User: The target is a HAD family phosphatase from a Nitrososphaerota archaeon, possibly a single domain of it: MHNKSMKVGAVFCNYDGTLARMDTSRELSRIPDELVGTLTRIAAHVPVAIVTMKDYDFIHTRVPFANGWACVGGLEVRLADGRIFRSRVRIQESILEDIQRRLPPGFTVETKRGADGELLGLCVDWRYGTAPHDDFIQALLRELRSRNLYVRYAPPEPFIDALAGRPDEGAAVRTLAQLLGVKGSLVYIGDSVSDNPAFDEADLGICVIHGQELLPITSRAAVQQYELHPFLTSLLLNELEIPDDAWFFLRR

The starting binder is a nanobody, numbered sequentially along its chain: QVQLVESGGGLVQAGGSLRLSCAASGRTGDISRSGWFRQAPGKEREFVAVVDWSGGITDYAHSVKGRFTISRDNAKNTVYLQMNSLKPEDTAVYYCAVSAIDTEAGFQYYWGQGTQVTVSS

Here is the predicted structure of the unmutated complex.
């Protein structure tokens, strides 16, 4: 099989670890200015969308130039034209209150909310506290699951996501592509195993490398973090085409 | 801005080894990835191997995995292709190529003029 030139019809990205560094607090999280500029220009020509576990209020203030946002793992999809597509699921507020009362000091809970204020998810986070014993983590996972929440936990990360419905980044990519009328090849840019369903849906998956572990990431391409902006610049200046020789240099 | 000169090609018997070198000059500080490609007579140019500046990303064409090894010497601005267990099917002109980062133009690609490798049975 030969790699051929590719006319790019959309650029979809994860946020944390892909567009934004993960070494800042939630409030200070942002995209580097050069990426904002380049992605904004790309968004004027083809759909640019974000697939994220964050809710809309968080992600829109940081990536307001996107054409669409799949929030909370796809439980809510928002488009720049104002359309909102949401699951019919929610977490009861009493569950949030129960969890908050039971957490030890040093734990925080980030809520993830939909357009009508409905609770779509919780992120229980201990990154600024003392790491809990594994028995505590396992008990917390069991409790969240017993309340019919969909749990995502990837040790050694210092947080657990619990959602009102099953997150599906692959379905999120499919939904965004359909709603935004994507024509041509879809490029998905992510950085972790949780991006694999989205990589598998894309015509070209690109992993941003953190110089890290043997993780089974399924993208066929990779860039180092410092290569991401030059890649996007080349895409823009080559009329959204990835030529054969550029594709060969993207391989992982 | 970047000039590439390949060397190390030649005639070798099947099962033998060769080491190709590609020396880069000019604005070599901008190079992000280096690779080898080859073109046999009557065939399209095909990918052989790639390595990034850090050495953290390497990849090989399926037909050469386990036999060829790409490496870099950053102090000499040189990329190498160690070719072992050569087969007649490896006969081709081998091209060195690099991608370089330009602050305004993104990735730019530079190619060497090629070096002939001939593997006799």
């Amino acid at each position: 099989m030969h790699n051929k030139s590719m006319k790019v019809g959309a650029v979809f990205c994860n946020y944390d670890g892909t567009l934004a560094r993960m070494d800042t607090s939630r409030e200070l999280s942002r995209i580097p200015d050069e990426l904002v500029g380049t992605l904004t220009r790309i968004a004027a020509h083809v759909p640019v969308a974000i697939v994220t576990m964050k809710d809309y209020d968080f992600i829109h203030t940081r990536v307001p130039f996107a054409n669409g946002w799949a929030c909370v793992g796809g439980l809510e999809v928002r488009l720049a034209d104002g359309r909102i597509f949401r699951s019919r699921v929610r977490i009861q507020e009493s569950i949030l209150e129960d969890i908050q009362r039971r957490l030890p000091p040093g734990f925080t809970v980030e809520t993830k909310r939909g357009a009508d204020g409905e609770l779509l998810g919780l992120c229980v986070d201990w990154r600024y506290g003392t790491a809990p014993h594994d028995d505590f983590i396992q008990a917390l996972l069991r409790e969240l699951r017993s309340r019919n929440l969909y749990v995502r936990y990837a040790p050694p990360e210092p947080f657990i996501d619990a959602l009102a419905g099953r997150p599906d980044e692959g379905a999120a990519v499919r939904t965004l592509a359909q709603l935004l009328g994507v024509k041509g090849s879809l490029v998905y840019i992510g950085d972790s195993v949780s991006d694999n369903p989205a990589f598998d849906e894309a015509d070209l998956g690109i992993c941003v490398i953190h110089g890290q572990e043997l993780l089974p990431i399924t993208s066929r391409a990779a860039v180092q973090q410092y290569e991401l902006h030059p890649f996007l610049t080349s895409l823009l200046l080559n009329e959204l085409e990835i030529p054969d020789d550029a594709w060969f240099f993207l391989r992982r | 801005q970047v000039q590439l000169v390949e060397s190390g090609g030649g005639l070798v018997q099947a099962g033998g080894s060769l080491r190709l070198s590609c020396a880069a000059s000019g604005r070599t500080g901008d190079i992000s990835r280096s690779g080898w490609f080859r073109q046999a007579p009557g065939k399209e140019r095909e990918f052989v191997a790639v390595v990034d500046w850090s050495g953290g990303i390497t990849d090989y064409a399926h037909s050469v995995k386990g036999r060829f090894t790409i490496s870099r010497d950053n102090a000499k601005n040189t990329v190498y292709l160690q070719m072992n267990s050569l087969k007649p099917e490896d006969t081709a002109v081998y091209y060195c190529a690099v991608s370089a980062i330009d602050t305004e133009a993104g990735f730019q690609y530079y190619w060497g003029q090629g070096t002939q490798v001939t593997v006799s049975s």

Where do they meet?

Model: Near the target's C-terminus, across a strand bearing Ala222 and Gln224, a helical stretch including Tyr226, Glu227 and Pro230, and another carrying Phe248 and Phe249. The nanobody uses all three CDR loops and part of its framework. Every complex here is a computer model, so structures and outcomes alike are predictions rather than measurements. Each variant is compared with the parent, the best design so far.

User: The binder's Tyr109, in CDR3, lies against target Asp245, Ala246 and Phe249. Should I expect Tyr109 to Pro to boost binding?

Model: No, expect about the same, so the parent stays. Proline makes no lasting contact and the binder shifts, bringing its Arg33 and Val50 onto target Phe248 while other contacts lapse. These exchanges may cancel out.

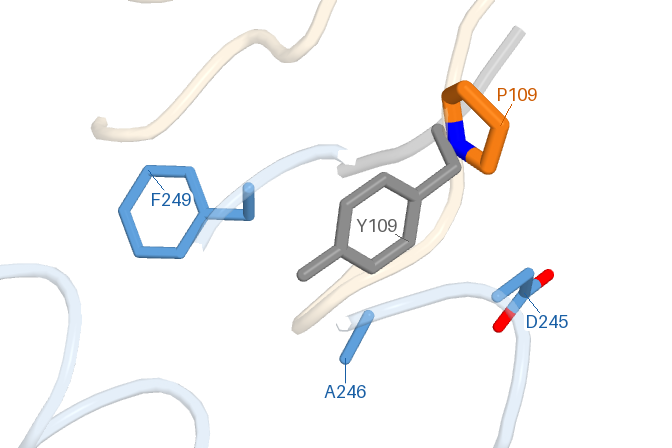
Tyr109 to Pro near target Asp245, Ala246 and Phe249, with the old side chain gray, the new one orange and target residues blue. In every panel, a dashed line is a polar contact in that particular model; a bond that most other predictions lack is treated as absent in the text.

User: Also in CDR3, Ser99 touches target Phe249, while Phe107 rests on Glu227, Pro230 and Phe231 and hydrogen-bonds through its backbone to Ser234. What's the binding outcome of Ser99 to Trp with Phe107 to Lys?

Model: A large predicted reduction, with no reliable placement of the binder. Tryptophan may be too bulky, or lysine may suit the nonpolar patch poorly, but the pair doesn't separate these possibilities.

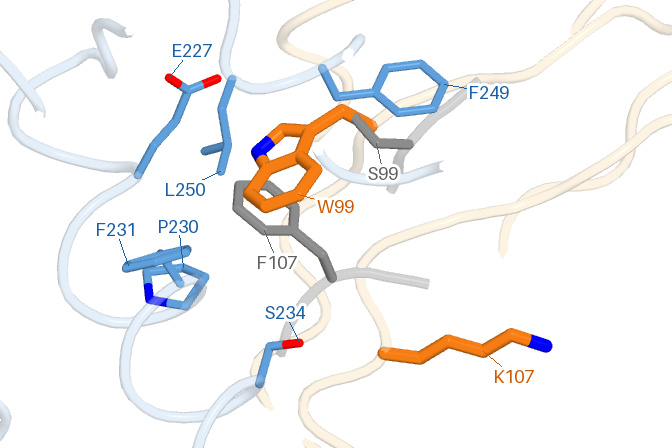
Ser99 to Trp and Phe107 to Lys, with target Glu227, Pro230, Phe231 and Phe249.

User: Ser32, in CDR1, only grazes target Tyr226 and Glu227. Should Ser32 to Tyr be considered a gain-of-binding variant?

Model: No, it is predicted to lose heavily, and the model finds no convincing complex. A position with little contact may still lack room for an aromatic ring.

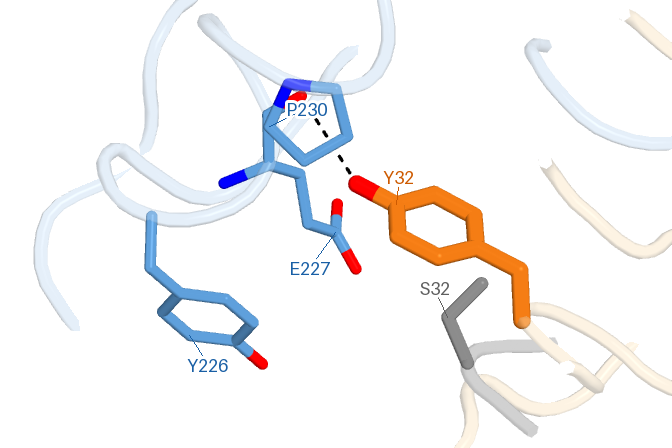
Ser32 to Tyr beside target Tyr226, Glu227 and Pro230.

User: In CDR2, Val50 brushes target Phe249, and Asp59 lies against Arg251 and Arg252, forming a salt bridge with Arg251. Rate Val50 to Ala with Asp59 to Glu: helps, hurts, or neutral?

Model: It hurts in the prediction, and the binding geometry becomes uncertain. Alanine removes nonpolar bulk, while glutamate keeps the charge but extends its reach. Either could be responsible.

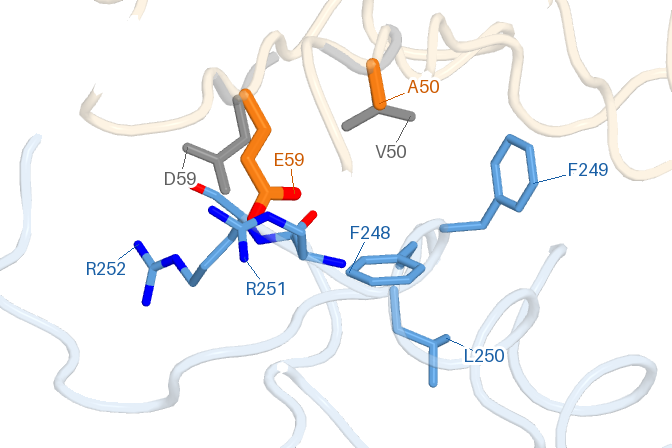
Val50 to Ala and Asp59 to Glu, laid onto the parent's pose, near target Phe249, Arg251 and Arg252.

User: Back to the binder's Ser99, against target Phe249. Is the Ser99 to Ile variant a stronger binder?

Model: Yes, it is predicted to be stronger, and it becomes the parent. Isoleucine packs against target Trp247. The binder's Phe107 trades its hydrogen bond to Ser234 for one between its backbone and that of Pro230. A branched hydrocarbon probably suits these aromatic surroundings better than a small hydroxyl group.

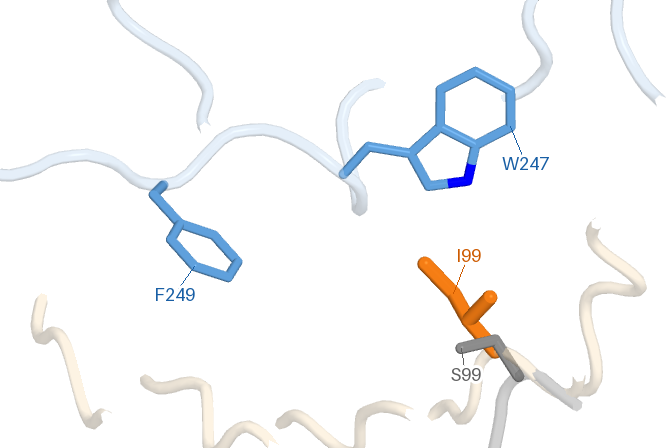
Ser99 to Ile near target Trp247 and Phe249.

User: Gly106, in CDR3, makes only glancing contact with target Pro230, Thr233 and Ser234. Is Gly106 to Ser a neutral change as far as binding goes?

Model: No, it is predicted to be very detrimental. Serine touches Thr233 and hydrogen-bonds to the backbone of Ser234, while the binder's Val50 loses Phe249. Those contacts don't explain so large a drop. The loop may need a backbone shape that glycine adopts most easily.

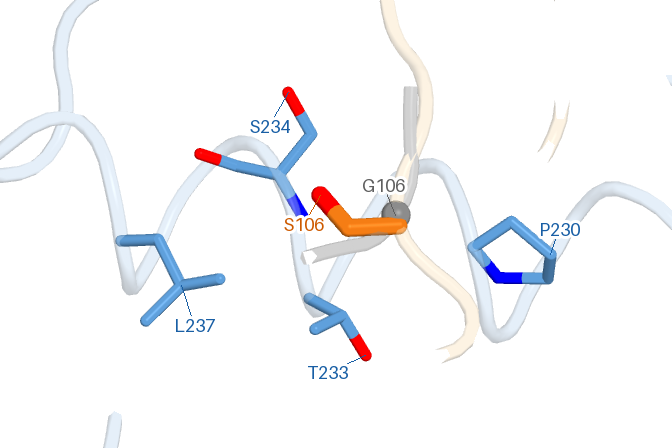
Gly106 to Ser beside target Pro230, Thr233 and Ser234.

User: Ser34, in CDR1, has no consistent target contact, and Asp52, in CDR2, hydrogen-bonds to target Gln224. Should I expect Ser34 to Ala with Asp52 to Leu to boost binding?

Model: Yes, a boost is likely, and both edits join Ile99 in the parent. Ala34 just reaches Phe249, and Leu52 packs against Gln224. The binder shifts, so that its Ser32 gains a backbone hydrogen bond to Gln224, and its Arg33 bonds to the backbone of Phe249 and touches Leu250. Shedding polar groups may let it seat better, though neither edit can take the credit alone.

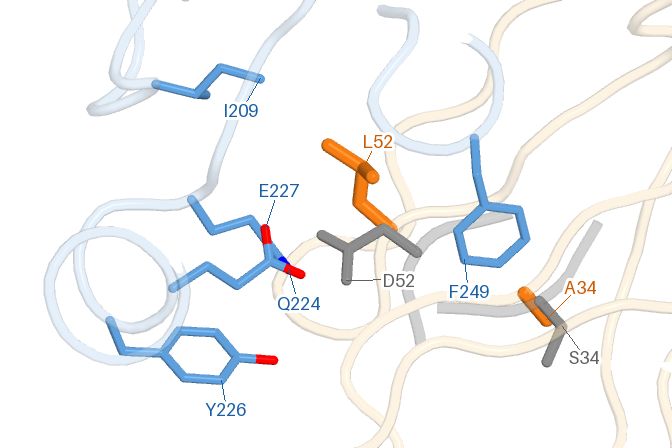
Ser34 to Ala and Asp52 to Leu, with target Ile209, Gln224 and Phe249.

User: Ala97, at the base of CDR3, sits against target Phe249. What's the binding outcome of Ala97 to Ile?

Model: A predicted reduction. Isoleucine contacts Ala246 instead, and the binder moves. Its framework Phe37 leaves Phe249, and its Arg33 loses both Leu250 and the bond to the Phe249 backbone. The extra bulk probably crowds the space that receives Phe249.

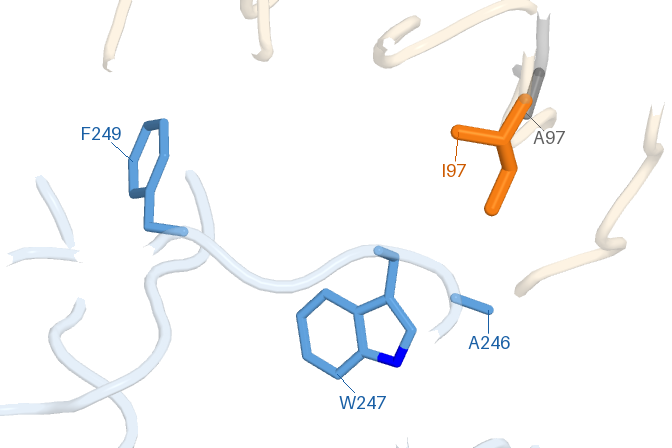
Ala97 to Ile near target Ala246, Trp247 and Phe249.

User: The binder's Leu52 now packs against target Gln224. Should Leu52 to Gln be considered a gain-of-binding variant?

Model: No, it loses binding in the prediction. Glutamine hydrogen-bonds to Gln224, and the binder gains polar links to Arg251. However, binder Ser32 and Ser54 both lose their backbone bonds to Gln224, and Ser32 leaves Tyr226. The new bond seems to come at its neighbors' expense.

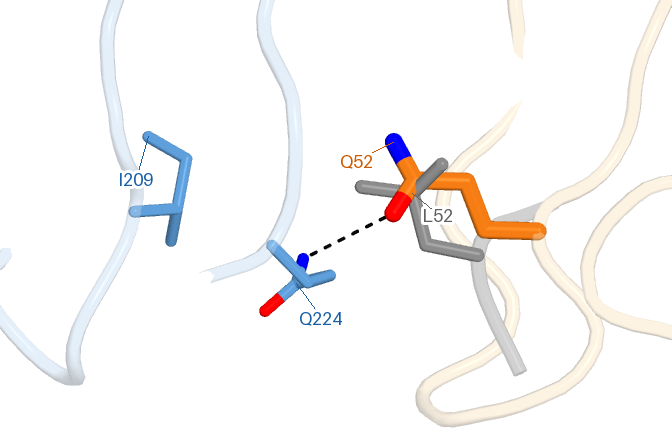
Leu52 to Gln beside target Ile209 and Gln224.

User: Arg33, in CDR1, bonds to the backbones of target Ala222 and Phe249, forms a salt bridge with Glu227, and lies against Phe249 and Leu250. Ile101, in CDR3, touches Tyr226 and Pro230. Rate Arg33 to Lys with Ile101 to Trp: helps, hurts, or neutral?

Model: It hurts badly, by the prediction. Lysine keeps the backbone bonds and Phe249 but loses the salt bridge and Leu250. Tryptophan keeps isoleucine's partners, while binder Ser32 loses contacts with Gln224, Tyr226 and Glu227. Arginine's broad guanidinium group can span more partners than lysine's amine, but tryptophan's bulk could also be at fault.

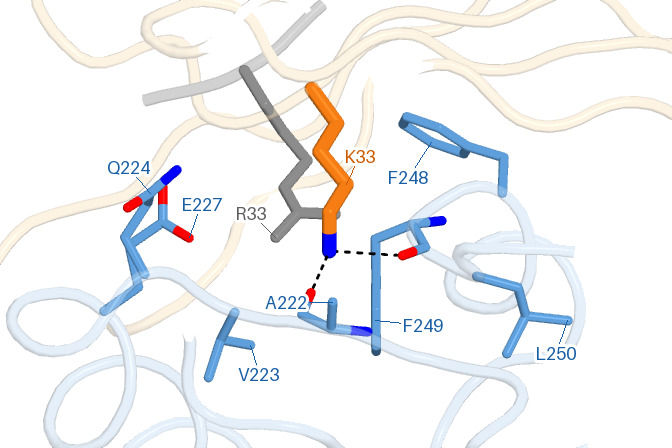
Arg33 to Lys among target Ala222, Glu227, Phe249 and Leu250.

User: Ile57, in CDR2, rests on target Ile209 and Glu213. Is the Ile57 to Met variant a stronger binder?

Model: No, it is predicted to be weaker. Methionine finds no stable partner, and binder Ser32 again loses contacts with Gln224, Tyr226 and Glu227. The stiffer, branched isoleucine may hold this edge of the interface in place.

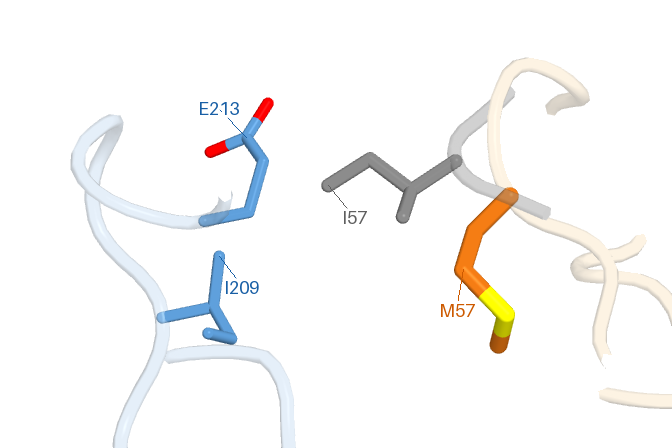
Ile57 to Met near target Ile209 and Glu213.

User: The binder's Ala34 is only just in contact with target Phe249. Is Ala34 to Leu neutral for binding?

Model: No, it is predicted to be detrimental. Leucine makes no more of Phe249 than alanine does, and binder Ser32 loses its backbone bond to Gln224. The larger side chain may disturb CDR1 without adding useful contact.

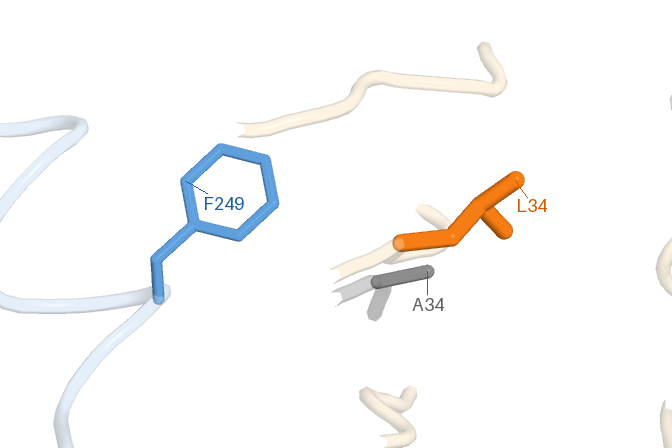
Ala34 to Leu near target Phe249.

User: In this parent, Tyr109 lies against target Ala246 and Phe249. Should I expect Tyr109 to Asp to boost binding?

Model: No, expect no real change, and the parent stays. Aspartate touches Trp247, as does binder Ile99, while Arg33 and Phe107 lose target Leu250. With proline also tolerated earlier, the tyrosine ring appears dispensable.

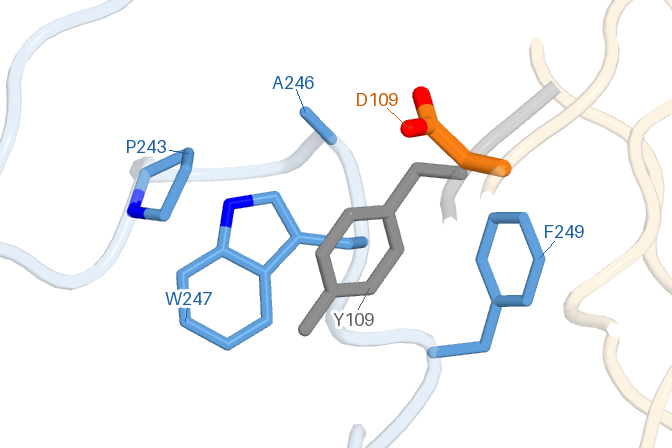
Tyr109 to Asp near target Ala246, Trp247 and Phe249.

User: The binder's Ser32 now hydrogen-bonds to target Glu227 and, through its backbone, to Gln224, and it packs against Tyr226 and Glu227. What's the binding outcome of Ser32 to Tyr in this setting?

Model: Again a large predicted reduction, without a trustworthy pose. The same result in two parents suggests that the ring doesn't fit here.

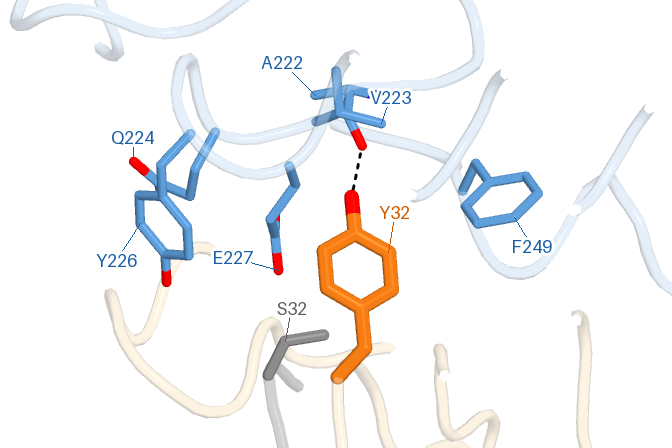
Ser32 to Tyr beside target Gln224, Tyr226 and Glu227.

User: In CDR3, Ala105 skims target Thr233, Ser234 and Leu237, while Phe107 covers Glu227, Pro230, Phe231 and Leu250. Should Ala105 to Gln with Phe107 to Leu be considered a gain-of-binding variant?

Model: No, the predicted effect is neutral, so neither edit is kept. Glutamine stays as peripheral as alanine. Leucine retains Pro230 and Phe231 and makes a backbone bond to Ser234. Elsewhere, binder Trp111 gains Phe249, while Ile57 loses Ile209 and Glu213. A smaller hydrophobic residue may suffice at 107, at least in this pairing.

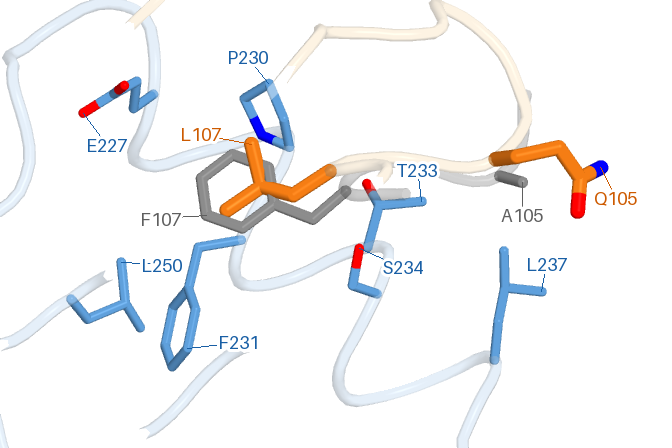
Ala105 to Gln and Phe107 to Leu, with target Pro230, Phe231, Ser234 and Leu237.

User: Returning to the binder's Leu52, packed against target Gln224, rate Leu52 to Asn: helps, hurts, or neutral?

Model: The prediction is that it hurts. Asparagine hardly reaches Gln224, and binder Ser32 loses contacts with Gln224, Tyr226 and Glu227, despite a new salt bridge from framework Glu44 to target Lys4. Leucine outperforms both amides, which suggests that nonpolar packing here supports the neighboring hydrogen bonds.

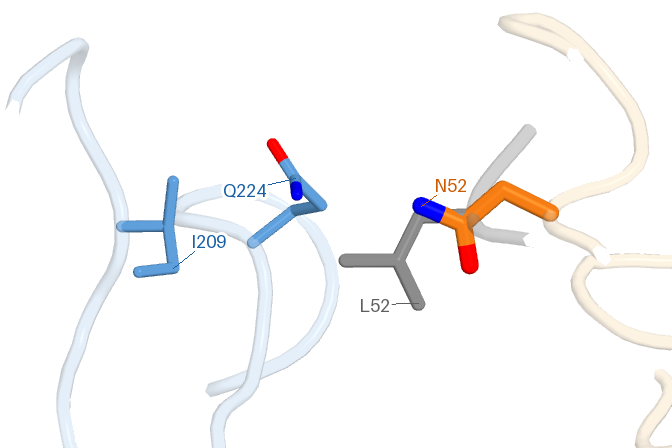
Leu52 to Asn beside target Ile209 and Gln224.

User: Which design comes out best overall?

Model: The one carrying Ser34 to Ala, Asp52 to Leu and Ser99 to Ile. It is predicted to bind far better than the start, and its interface is modelled with confidence: QVQLVESGGGLVQAGGSLRLSCAASGRTGDISRAGWFRQAPGKEREFVAVVLWSGGITDYAHSVKGRFTISRDNAKNTVYLQMNSLKPEDTAVYYCAVIAIDTEAGFQYYWGQGTQVTVSS

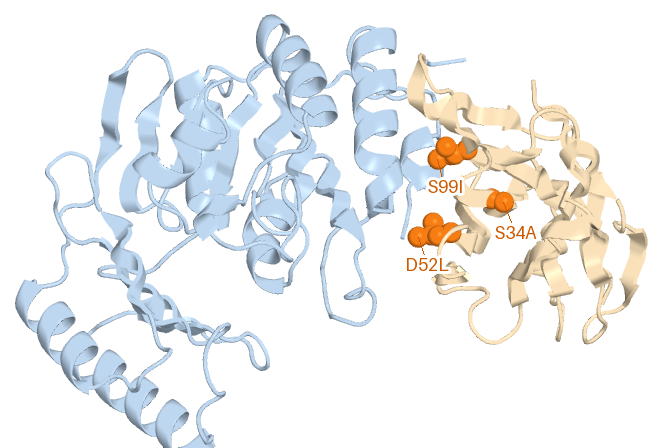
The final complex, with the target pale blue, the binder pale orange and the side chains that differ from the start as orange spheres.

User: What does this target want from a binder?

Model: The predictions favor a snug, largely nonpolar cradle for target Phe249, formed in the final design by binder Arg33, Phe37, Ala97, Ile99 and Tyr109. Isoleucine is preferred to serine at 99, while 97 and nearby 34 do better small. Position 109 is permissive.

Along target Ala222 to Glu227, they favor a small Ser32 with its hydrogen bonds intact, supported by leucine at 52 and isoleucine at 57. Arg33 ties this region to Phe249 and looks worth keeping, though it is never changed alone. Over target Pro230 and Phe231, the favored arrangement is a hydrophobic residue at 107, with Ile101 alongside and glycine at 106.

The predictions argue against added bulk at 32, 34 and 97, amides at 52, methionine at 57 and serine at 106. A new hydrogen bond is not enough if it disturbs how the rest of the binder sits.